Designing a nanobody against a Lacal_2735 family protein

The binder covers a helical surface of a Lacal_2735 family protein from Nonlabens dokdonensis, where acidic and basic side chains lie among a few hydrophobic ones. Every structure here is a prediction, and every change in binding is a computer model's judgement of that structure, with nothing measured.

Target sequence, possibly one domain of the protein: MLTMQKNPDTFHTDLTQLERLEKRYCSLMKQSFEAALKDRDYSDALNDKALEIKEDIDLIRSKICSD

Starting nanobody, 126 residues: QVQLQESGGGLVQAGGSLRLSCAASGGAVSELTMAWFRQAPGKAREFAAGIYSKDGSTDYEDSVKGRFTISRDNAKNTMYLQMNSLKPEDTAVYYCAAVYSELKQPLSPPGRYKYWGKGTQVTVSS

Computed backbone of the complex, before any changes:
């Protein structure tokens, strides 16, 4: 089944959200890594948040790539 | 790491009001999409009200619209549910729930949420 975006505004909005969330995910992972030896509890909290943002990313990717 | 603790439940007469609180620790309410669910005896847990982390916009179950108001206070790191014009059918255990998410996906599915409180009992007498 071929999936096509029929609403260009929705597609563009999803791509913009995806780019923003990917940058946020990378920032959280970097902060988690930098904190790992200094404050393990804080590093783990950042990692947990990053993983939940990753679920947002996966959802948008699934929406964009549904076919 | 996010922990949620509800308070403010109790016994109230029909027509009365209560305000529920959900104090968060281990995470900021400003970054959490949050909701109140309720479970009446013998019934499934159901969505009552929710608030999006992204823009603070809210949604409500039809049966509580106009009577319940969800809000948050970032300085106190607490979410609230103001319940007015209470009816006996509002009797339930009320749970707060949270997830880190920046998407405006539906608030009502309980599976969306990763963190849950223990619940607080609200009983509305005739």
């Amino acid at each position: 089944m071929l999936t096509m975006q029929k609403n260009p505004d929705t597609f563009h909005t999803d791509l913009t959200q995806l780019e923003r969330l990917e940058k946020r995910y990378c920032s959280l992972m970097k902060q988690s890594f930098e904190a790992a030896l200094k404050d393990r509890d804080y590093s783990d909290a950042l990692n947990d948040k990053a993983l939940e943002i990753k679920e947002d990313i996966d959802l948008i990717r699934s929406k964009i790539c549904s076919d | 790491q996010v922990q949620l603790q509800e308070s403010g439940g109790g016994l109230v007469q029909a027509g009365g009001s209560l305000r529920l609180s959900c104090a968060a620790s281990g995470g900021a309410v400003s970054e959490l999409t949050m909701a109140w669910f309720r479970q009446a005896p013998g019934k499934a847990r159901e969505f009552a009200a929710g608030i999006y982390s992204k823009d603070g916009s809210t949604d409500y179950e039809d049966s509580v619209k106009g009577r319940f108001t969800i809000s948050r206070d970032n300085a106190k790191n607490t979410m609230y549910l103001q319940m007015n014009s209470l009816k006996p059918e509002d009797t339930a255990v009320y749970y707060c729930a949270a997830v880190y998410s920046e998407l405006k996906q539906p608030l009502s599915p309980p599976g969306r949420y990763k963190y849950w409180g223990k619940g607080t009992q609200v009983t509305v007498s005739s």

Numbering runs sequentially along each chain, without an antibody scheme. Substitutions are always in the binder, where position 31 lies in CDR1, 54 in CDR2, and 99 to 115 in CDR3. Each design is built on and compared with the baseline, the best design so far, initially the starting nanobody.

Problem 1. How do S to V at position 101 and K to L at position 114 affect the bound state?

Solution. It is predicted to be greatly destabilised, so the baseline stays. Binder S101 hydrogen bonds to target D56, while binder K114 rests against target E52 and forms a salt bridge with E55. Hydrophobic replacements can supply neither polar interaction, a plausible reason why the model cannot place this variant reliably.

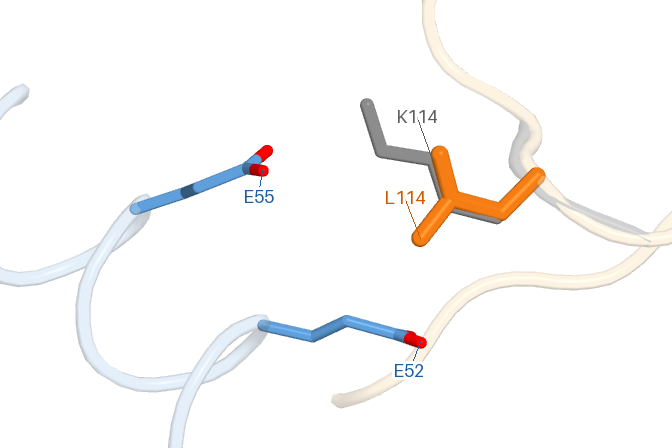
K to L at position 114 near target E52 and E55, overlaid on the earlier pose, with the old side chain gray, the new one orange and target residues blue. In every panel, a dashed line is a polar contact in that particular model; a bond that most other predictions lack is treated as absent in the text.

Problem 2. What is the binding consequence of S to T at position 101 with E to H at position 102?

Solution. Decline, predicted to be steep. Binder E102 forms salt bridges with target R20 and R24, touches L21 and I53, and hydrogen bonds through its backbone to D56. Histidine lacks the negative charge, while threonine keeps a hydroxyl but adds bulk. No dependable pose emerges, either substitution could be responsible, and both are dropped.

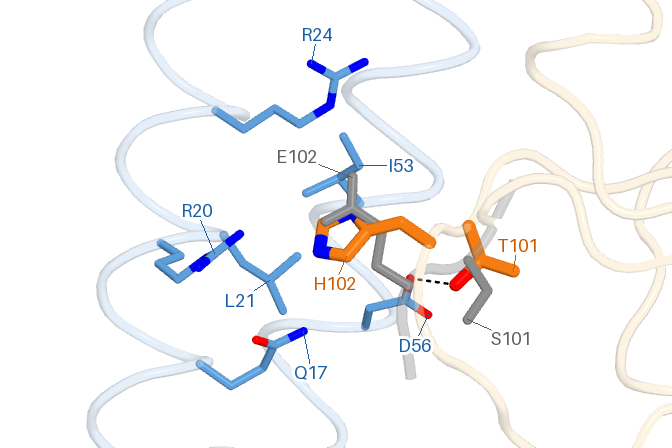
The substitutions at 101 and 102 with target R20, R24 and D56.

Problem 3. Do Y to D at position 100, L to F at position 103 and Y to I at position 115 sacrifice binding strength?

Solution. Yes, much of the predicted strength goes, and the baseline stands. Binder Y100 lies against target K49 and E52, L103 against target D56, L59 and I60, and Y115 hydrogen bonds to target E52. The variant's placement is uncertain. Aspartate may be repelled by E52 and isoleucine cannot replace the hydrogen bond, but the effects cannot be separated.

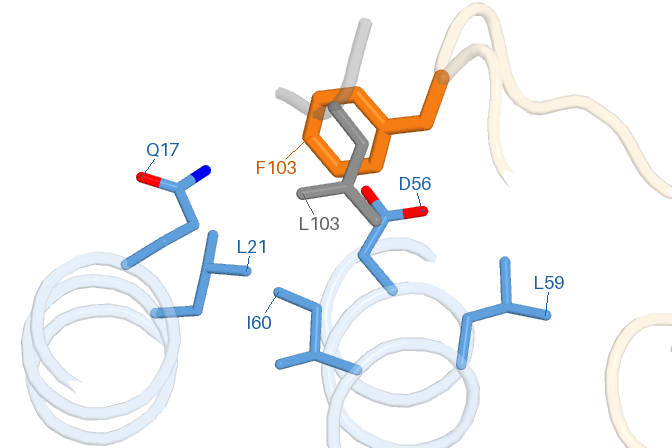
L to F at position 103 with target D56, L59 and I60.

Problem 4. With Y to F at position 100 and E to D at position 102, is the nanobody a weaker or stronger partner?

Solution. Weaker, the model suggests, so neither is kept. Both substitutions are conservative, yet the pose becomes unreliable. Phenylalanine loses the hydroxyl of the ring beside target K49 and E52, and the shorter aspartate may struggle to reach target R20 and R24.

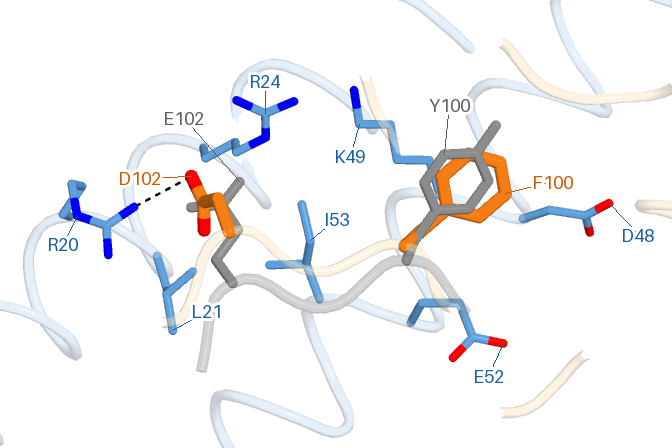
The substitutions at 100 and 102 with target R20, R24, K49 and E52.

Problem 5. Is E to P at position 102 worth synthesizing for tighter binding?

Solution. No, it is expected to bind far worse and is set aside. Proline removes the charge that pairs with target R20 and R24, lacks a backbone NH to donate a hydrogen bond, and constrains the loop. Any of these could explain why no convincing complex forms.

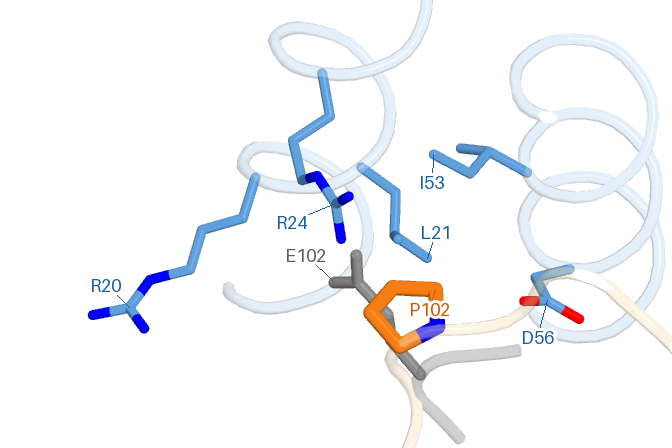
E to P at position 102 with target R20, R24 and D56.

Problem 6. Do K to R at position 54, Y to F at position 100 and K to Q at position 114 leave binding intact?

Solution. No, predicted binding is badly impaired, and the baseline holds. Binder K54 sits near the like-charged target R20, and arginine keeps that mismatch. Glutamine gives up the charge that pairs with target E55, and position 100 loses its hydroxyl. Without a trustworthy pose, the blame cannot be divided.

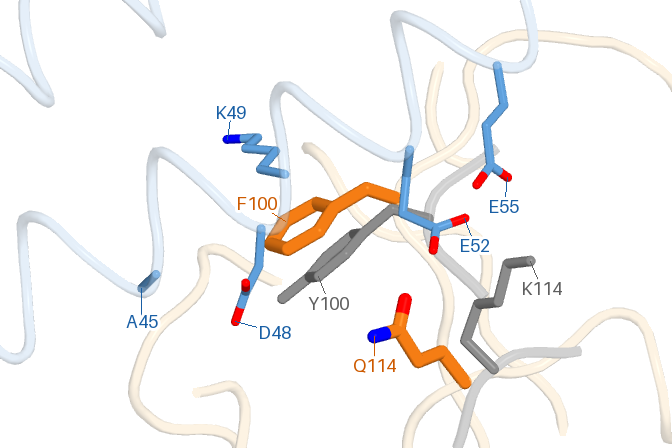
The substitutions at 100 and 114 with target K49, E52 and E55.

Problem 7. How would you characterise the impact of Y to R at position 115 on the bound state?

Solution. The model predicts strong stabilisation, and this design becomes the baseline. The tyrosine's hydrogen bond and packing with target E52 give way to a salt bridge with the same residue. As this is the only substitution, the gain belongs to it, probably because a positive charge complements this acidic patch better than a neutral hydroxyl does.

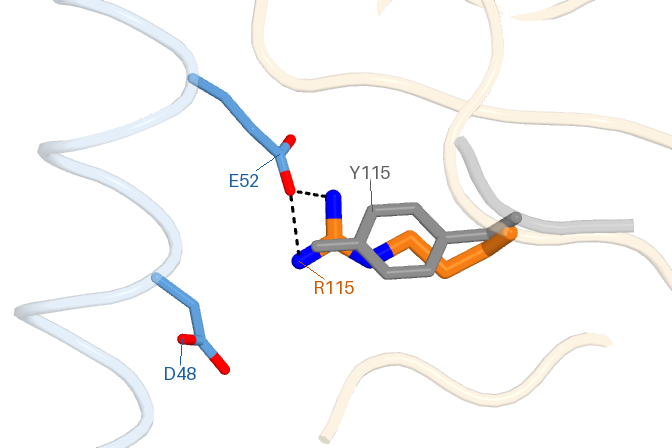
Y to R at position 115 with target D48 and E52.

Problem 8. What does Y to M at position 100 do to binding?

Solution. Decline, and a large one in the prediction, so tyrosine stays. Binder Y100 packs against target K49 and E52, and its backbone hydrogen bonds to E52. With methionine the model finds no secure placement. A flexible chain may be a poor substitute for a broad, rigid ring, although the backbone group remains.

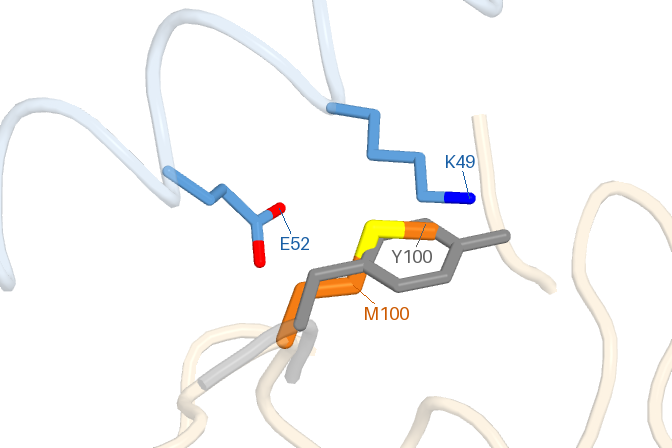
Y to M at position 100 with target K49 and E52.

Problem 9. Do L to Y at position 103 and Q to R at position 105 cost binding strength?

Solution. No, predicted strength improves, and both join the baseline. Binder Y103 keeps the leucine's packing on target D56, L59 and I60, extends it to D14 and Q17, and hydrogen bonds to D14, K63 and, through its backbone, D56. Binder R105 touches target L59 as the glutamine did and adds a salt bridge with D56. Each seems to add polar partners while preserving packing, though neither can be credited alone.

Elsewhere, binder K54 gains a hydrogen bond to target Q17, and binder V99 settles against target E52. Binder E102 leaves target L21 but gains a backbone hydrogen bond to R20.

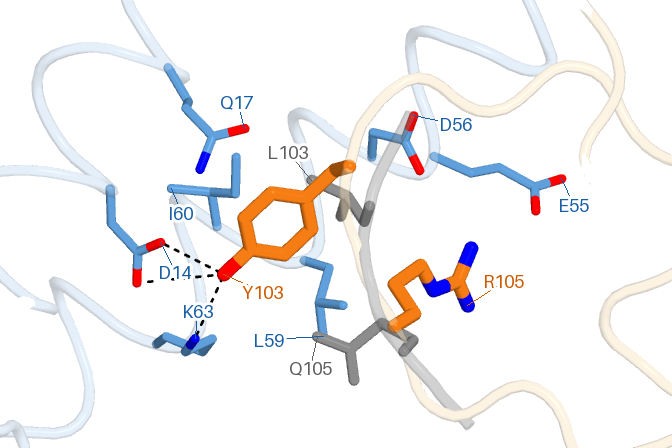
The substitutions at 103 and 105 with target D14, D56, L59, I60 and K63.

Problem 10. Do Y to N at position 100, K to Y at position 114 and R to K at position 115 make a weaker or stronger partner?

Solution. Much weaker, by prediction, and none is retained. The ring against target K49 and E52 disappears, as does the charge facing target E55. Lysine could still pair with target E52, but the pose is too uncertain to tell.

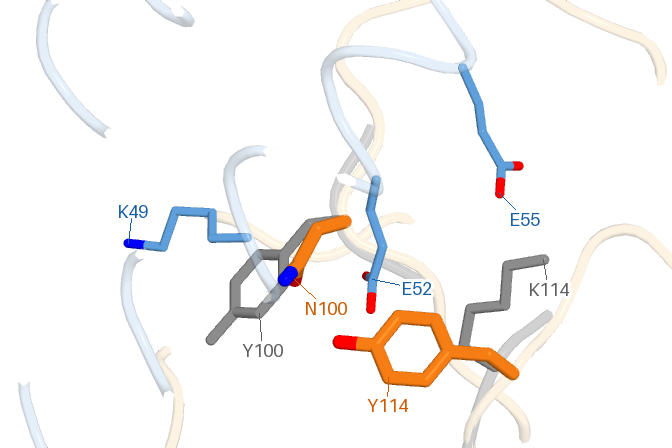
The substitutions at 100 and 114 with target K49, E52 and E55, overlaid on the earlier pose.

Problem 11. If tighter binding is the goal, is Y to E at position 100 worth making?

Solution. No, its computed binding is far poorer, and the baseline remains. Glutamate might in principle pair with target K49, but it also brings negative charge beside target E52 and removes the ring. The model cannot settle on a pose. As with methionine, lost packing is a plausible cause.

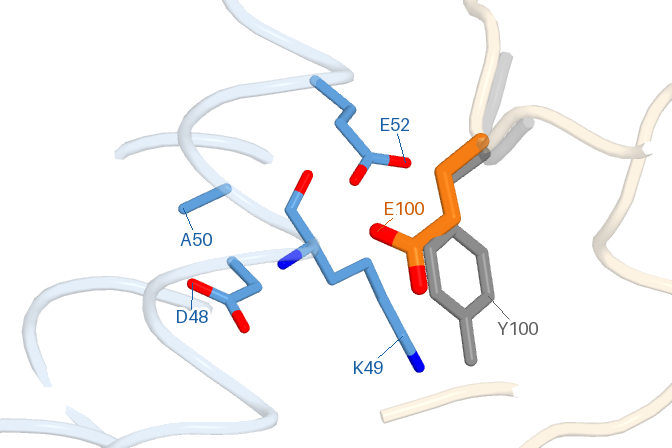
Y to E at position 100 with target D48, K49 and E52, overlaid on the earlier pose.

Problem 12. Does binding survive Y to G at position 103, K to N at position 114 and R to K at position 115?

Solution. It is predicted to suffer severely, so all are discarded. Glycine removes the side chain that covers target L59 and I60 and reaches D14 and K63, while asparagine cannot form the salt bridge with target E55. No reliable complex results, and the milder change at 115 cannot be judged separately.

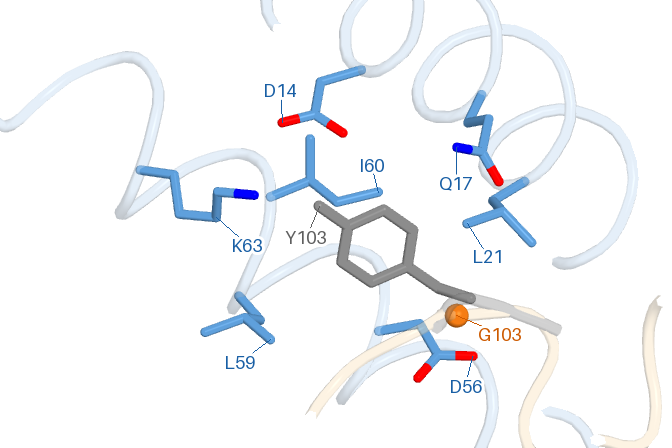
Y to G at position 103 with target D14, L59, I60 and K63, overlaid on the earlier pose.

Problem 13. What happens to the bound state with E to Y at position 31, K to D at position 54 and Y to F at position 100?

Solution. It is greatly destabilised in the model, and the baseline is unchanged. Binder E31 forms salt bridges with target R24 and K49, whereas tyrosine only grazes K49. Binder D54 loses the hydrogen bond to target Q17 and finds no lasting partner. Binder F100 keeps the tyrosine's contacts with target K49 and E52, so the lost charge at 31 is a reasonable suspect, though it is not isolated.

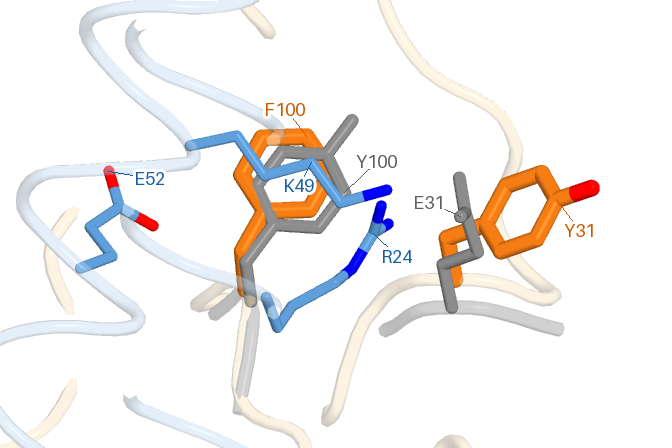
The substitutions at 31 and 100 with target R24, K49 and E52.

Problem 14. What verdict describes the effect on binding of E to I at position 31 with V to M at position 99?

Solution. Decline, computed to be large, and neither goes forward. Isoleucine cannot pair with target R24 and K49, and the longer methionine may crowd the spot where valine meets target E52. Both explanations are tentative because the variant has no well-defined pose.

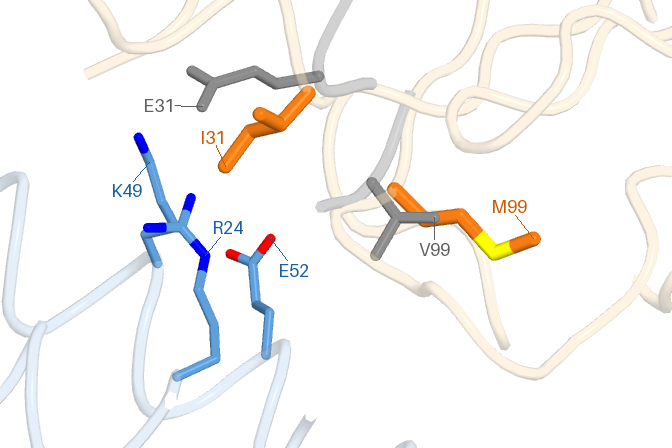
The substitutions at 31 and 99 with target R24, K49 and E52, overlaid on the earlier pose.

Problem 15. Is binding strength sacrificed by S to D at position 101 and K to F at position 114?

Solution. Yes, heavily, according to the model, so the baseline stays. Aspartate puts a negative charge where serine hydrogen bonds to target D56, and phenylalanine removes the positive charge beside target E52 and E55. Both seem ill suited to this acidic stretch, and the binder cannot be placed with confidence.

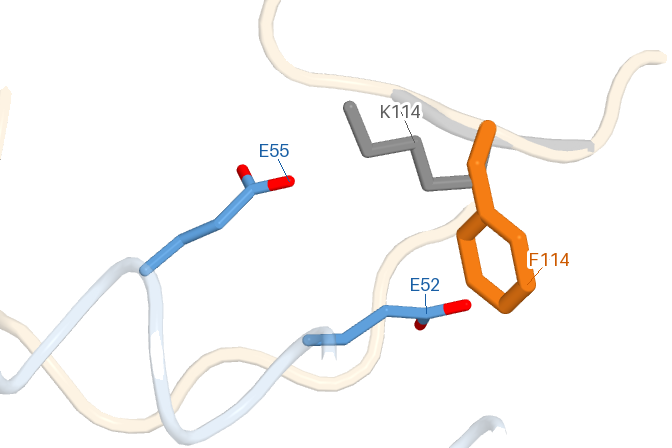
K to F at position 114 with target E52 and E55, overlaid on the earlier pose.

Problem 16. Is the variant with Y to W at position 100 and E to W at position 102 a weaker or stronger partner?

Solution. Far weaker, the prediction says, and it is dropped. Position 100 stays aromatic but grows, while position 102 trades the charge that suits target R20 and R24 for a bulky ring. Crowding or lost charge pairing could account for the absence of a credible pose.

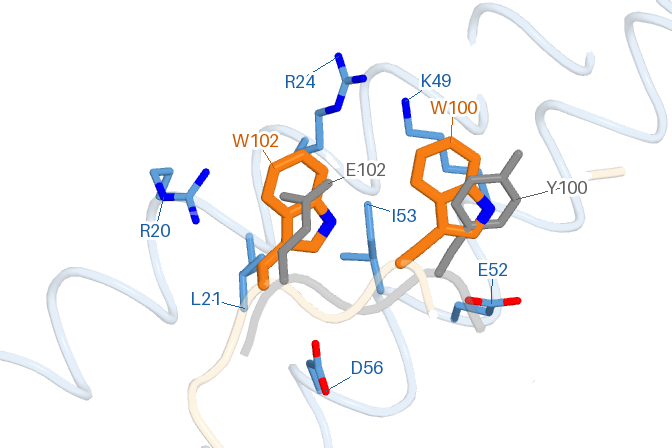
The substitutions at 100 and 102 with target R20, R24, K49 and E52.

Problem 17. Are K to T at position 54, P to E at position 110 and R to N at position 112 worth synthesizing for tighter binding?

Solution. Likely yes, since predicted binding improves, and this becomes the baseline. None of the new side chains holds a lasting contact with the target, nor did the old ones at 110 and 112. Threonine gives up the hydrogen bond to target Q17 but removes the positive charge near R20.

Binder R105 gains a salt bridge with target E55 and a hydrogen bond to the backbone of E52. Binder E31 loses target R24, and binder Y103 loses its backbone hydrogen bond to target D56. Reduced repulsion or a shifted loop may help, but the contacts do not single out a cause.

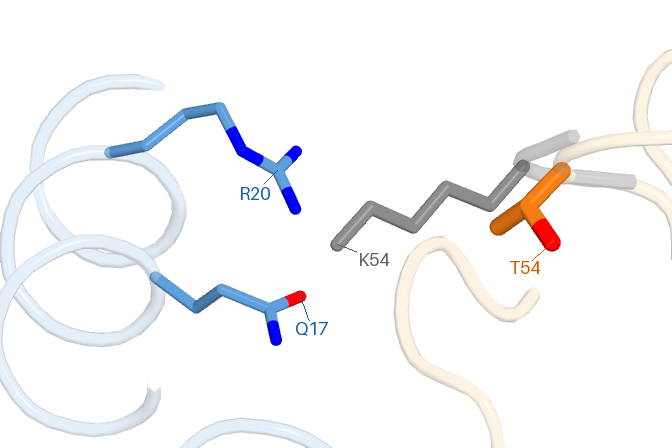
K to T at position 54 with target Q17 and R20.

Problem 18. Does Y to Q at position 103 leave binding intact?

Solution. No, the modelled loss is large, and tyrosine is kept. Glutamine still touches target D56 and I60, but loses the packing on Q17 and L59 and the hydrogen bonds to D14 and K63. Polarity alone seems insufficient without the ring's surface and reach.

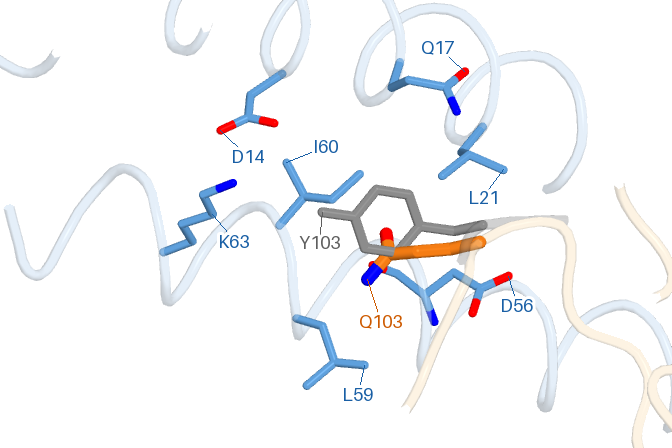
Y to Q at position 103 with target D14, Q17, L59, I60 and K63.

Problem 19. How does K to R at position 114 affect the bound state?

Solution. Its predicted stability is essentially unaltered, so the baseline keeps lysine. Arginine reproduces the packing on target E52 and the salt bridge with E55, suggesting that either long, positive side chain serves here.

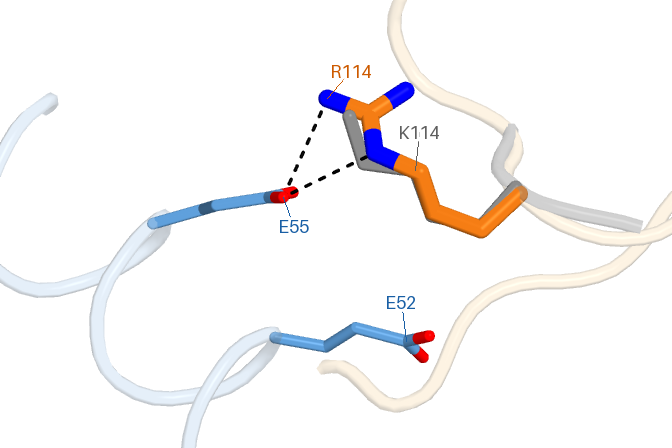
K to R at position 114 with target E52 and E55.

The best design overall is the one from Problem 17. It carries K to T at position 54, L to Y at 103, Q to R at 105, P to E at 110, R to N at 112 and Y to R at 115. Its predicted binding is far better than the starting nanobody's, although confidence in the modelled interface is only moderate.

Final sequence: QVQLQESGGGLVQAGGSLRLSCAASGGAVSELTMAWFRQAPGKAREFAAGIYSTDGSTDYEDSVKGRFTISRDNAKNTMYLQMNSLKPEDTAVYYCAAVYSEYKRPLSPEGNYKRWGKGTQVTVSS

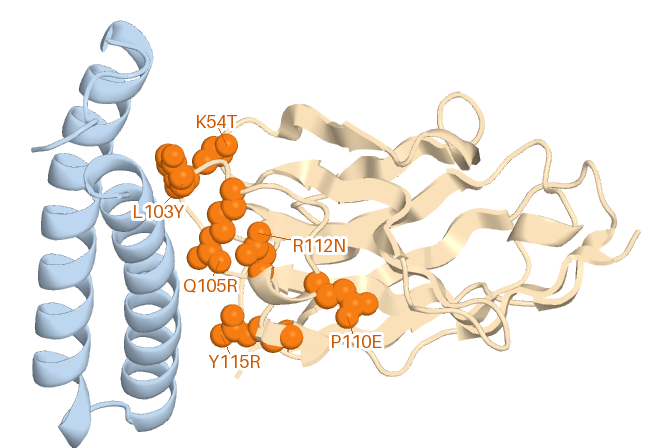
The whole final complex, with the target pale blue, the binder pale orange and side chains that differ from the start as orange spheres.

The predictions favor a binder whose CDR3 carries the interface and matches the target's charges locally. Target E52, E55 and D56 suit long, positive side chains: arginine at binder positions 105 and 115, and lysine or arginine at 114, along with a small hydrogen-bonding serine at 101. The basic residues suit glutamate, at binder position 102 for target R20 and R24 and at 31 for target K49. Tyrosine is favored at 100, against target K49 and E52, and at 103, where it covers target L59 and I60 and reaches D14 and K63. Binder V99 adds packing on target E52.

The predictions argue most directly against methionine or glutamate at 100, proline at 102 and glutamine at 103. More tentatively, since the evidence comes from combined substitutions, they discourage removing the charge at 31 or 114, replacing serine at 101, shortening or neutralising glutamate at 102, and keeping a positive charge at 54 beside target R20.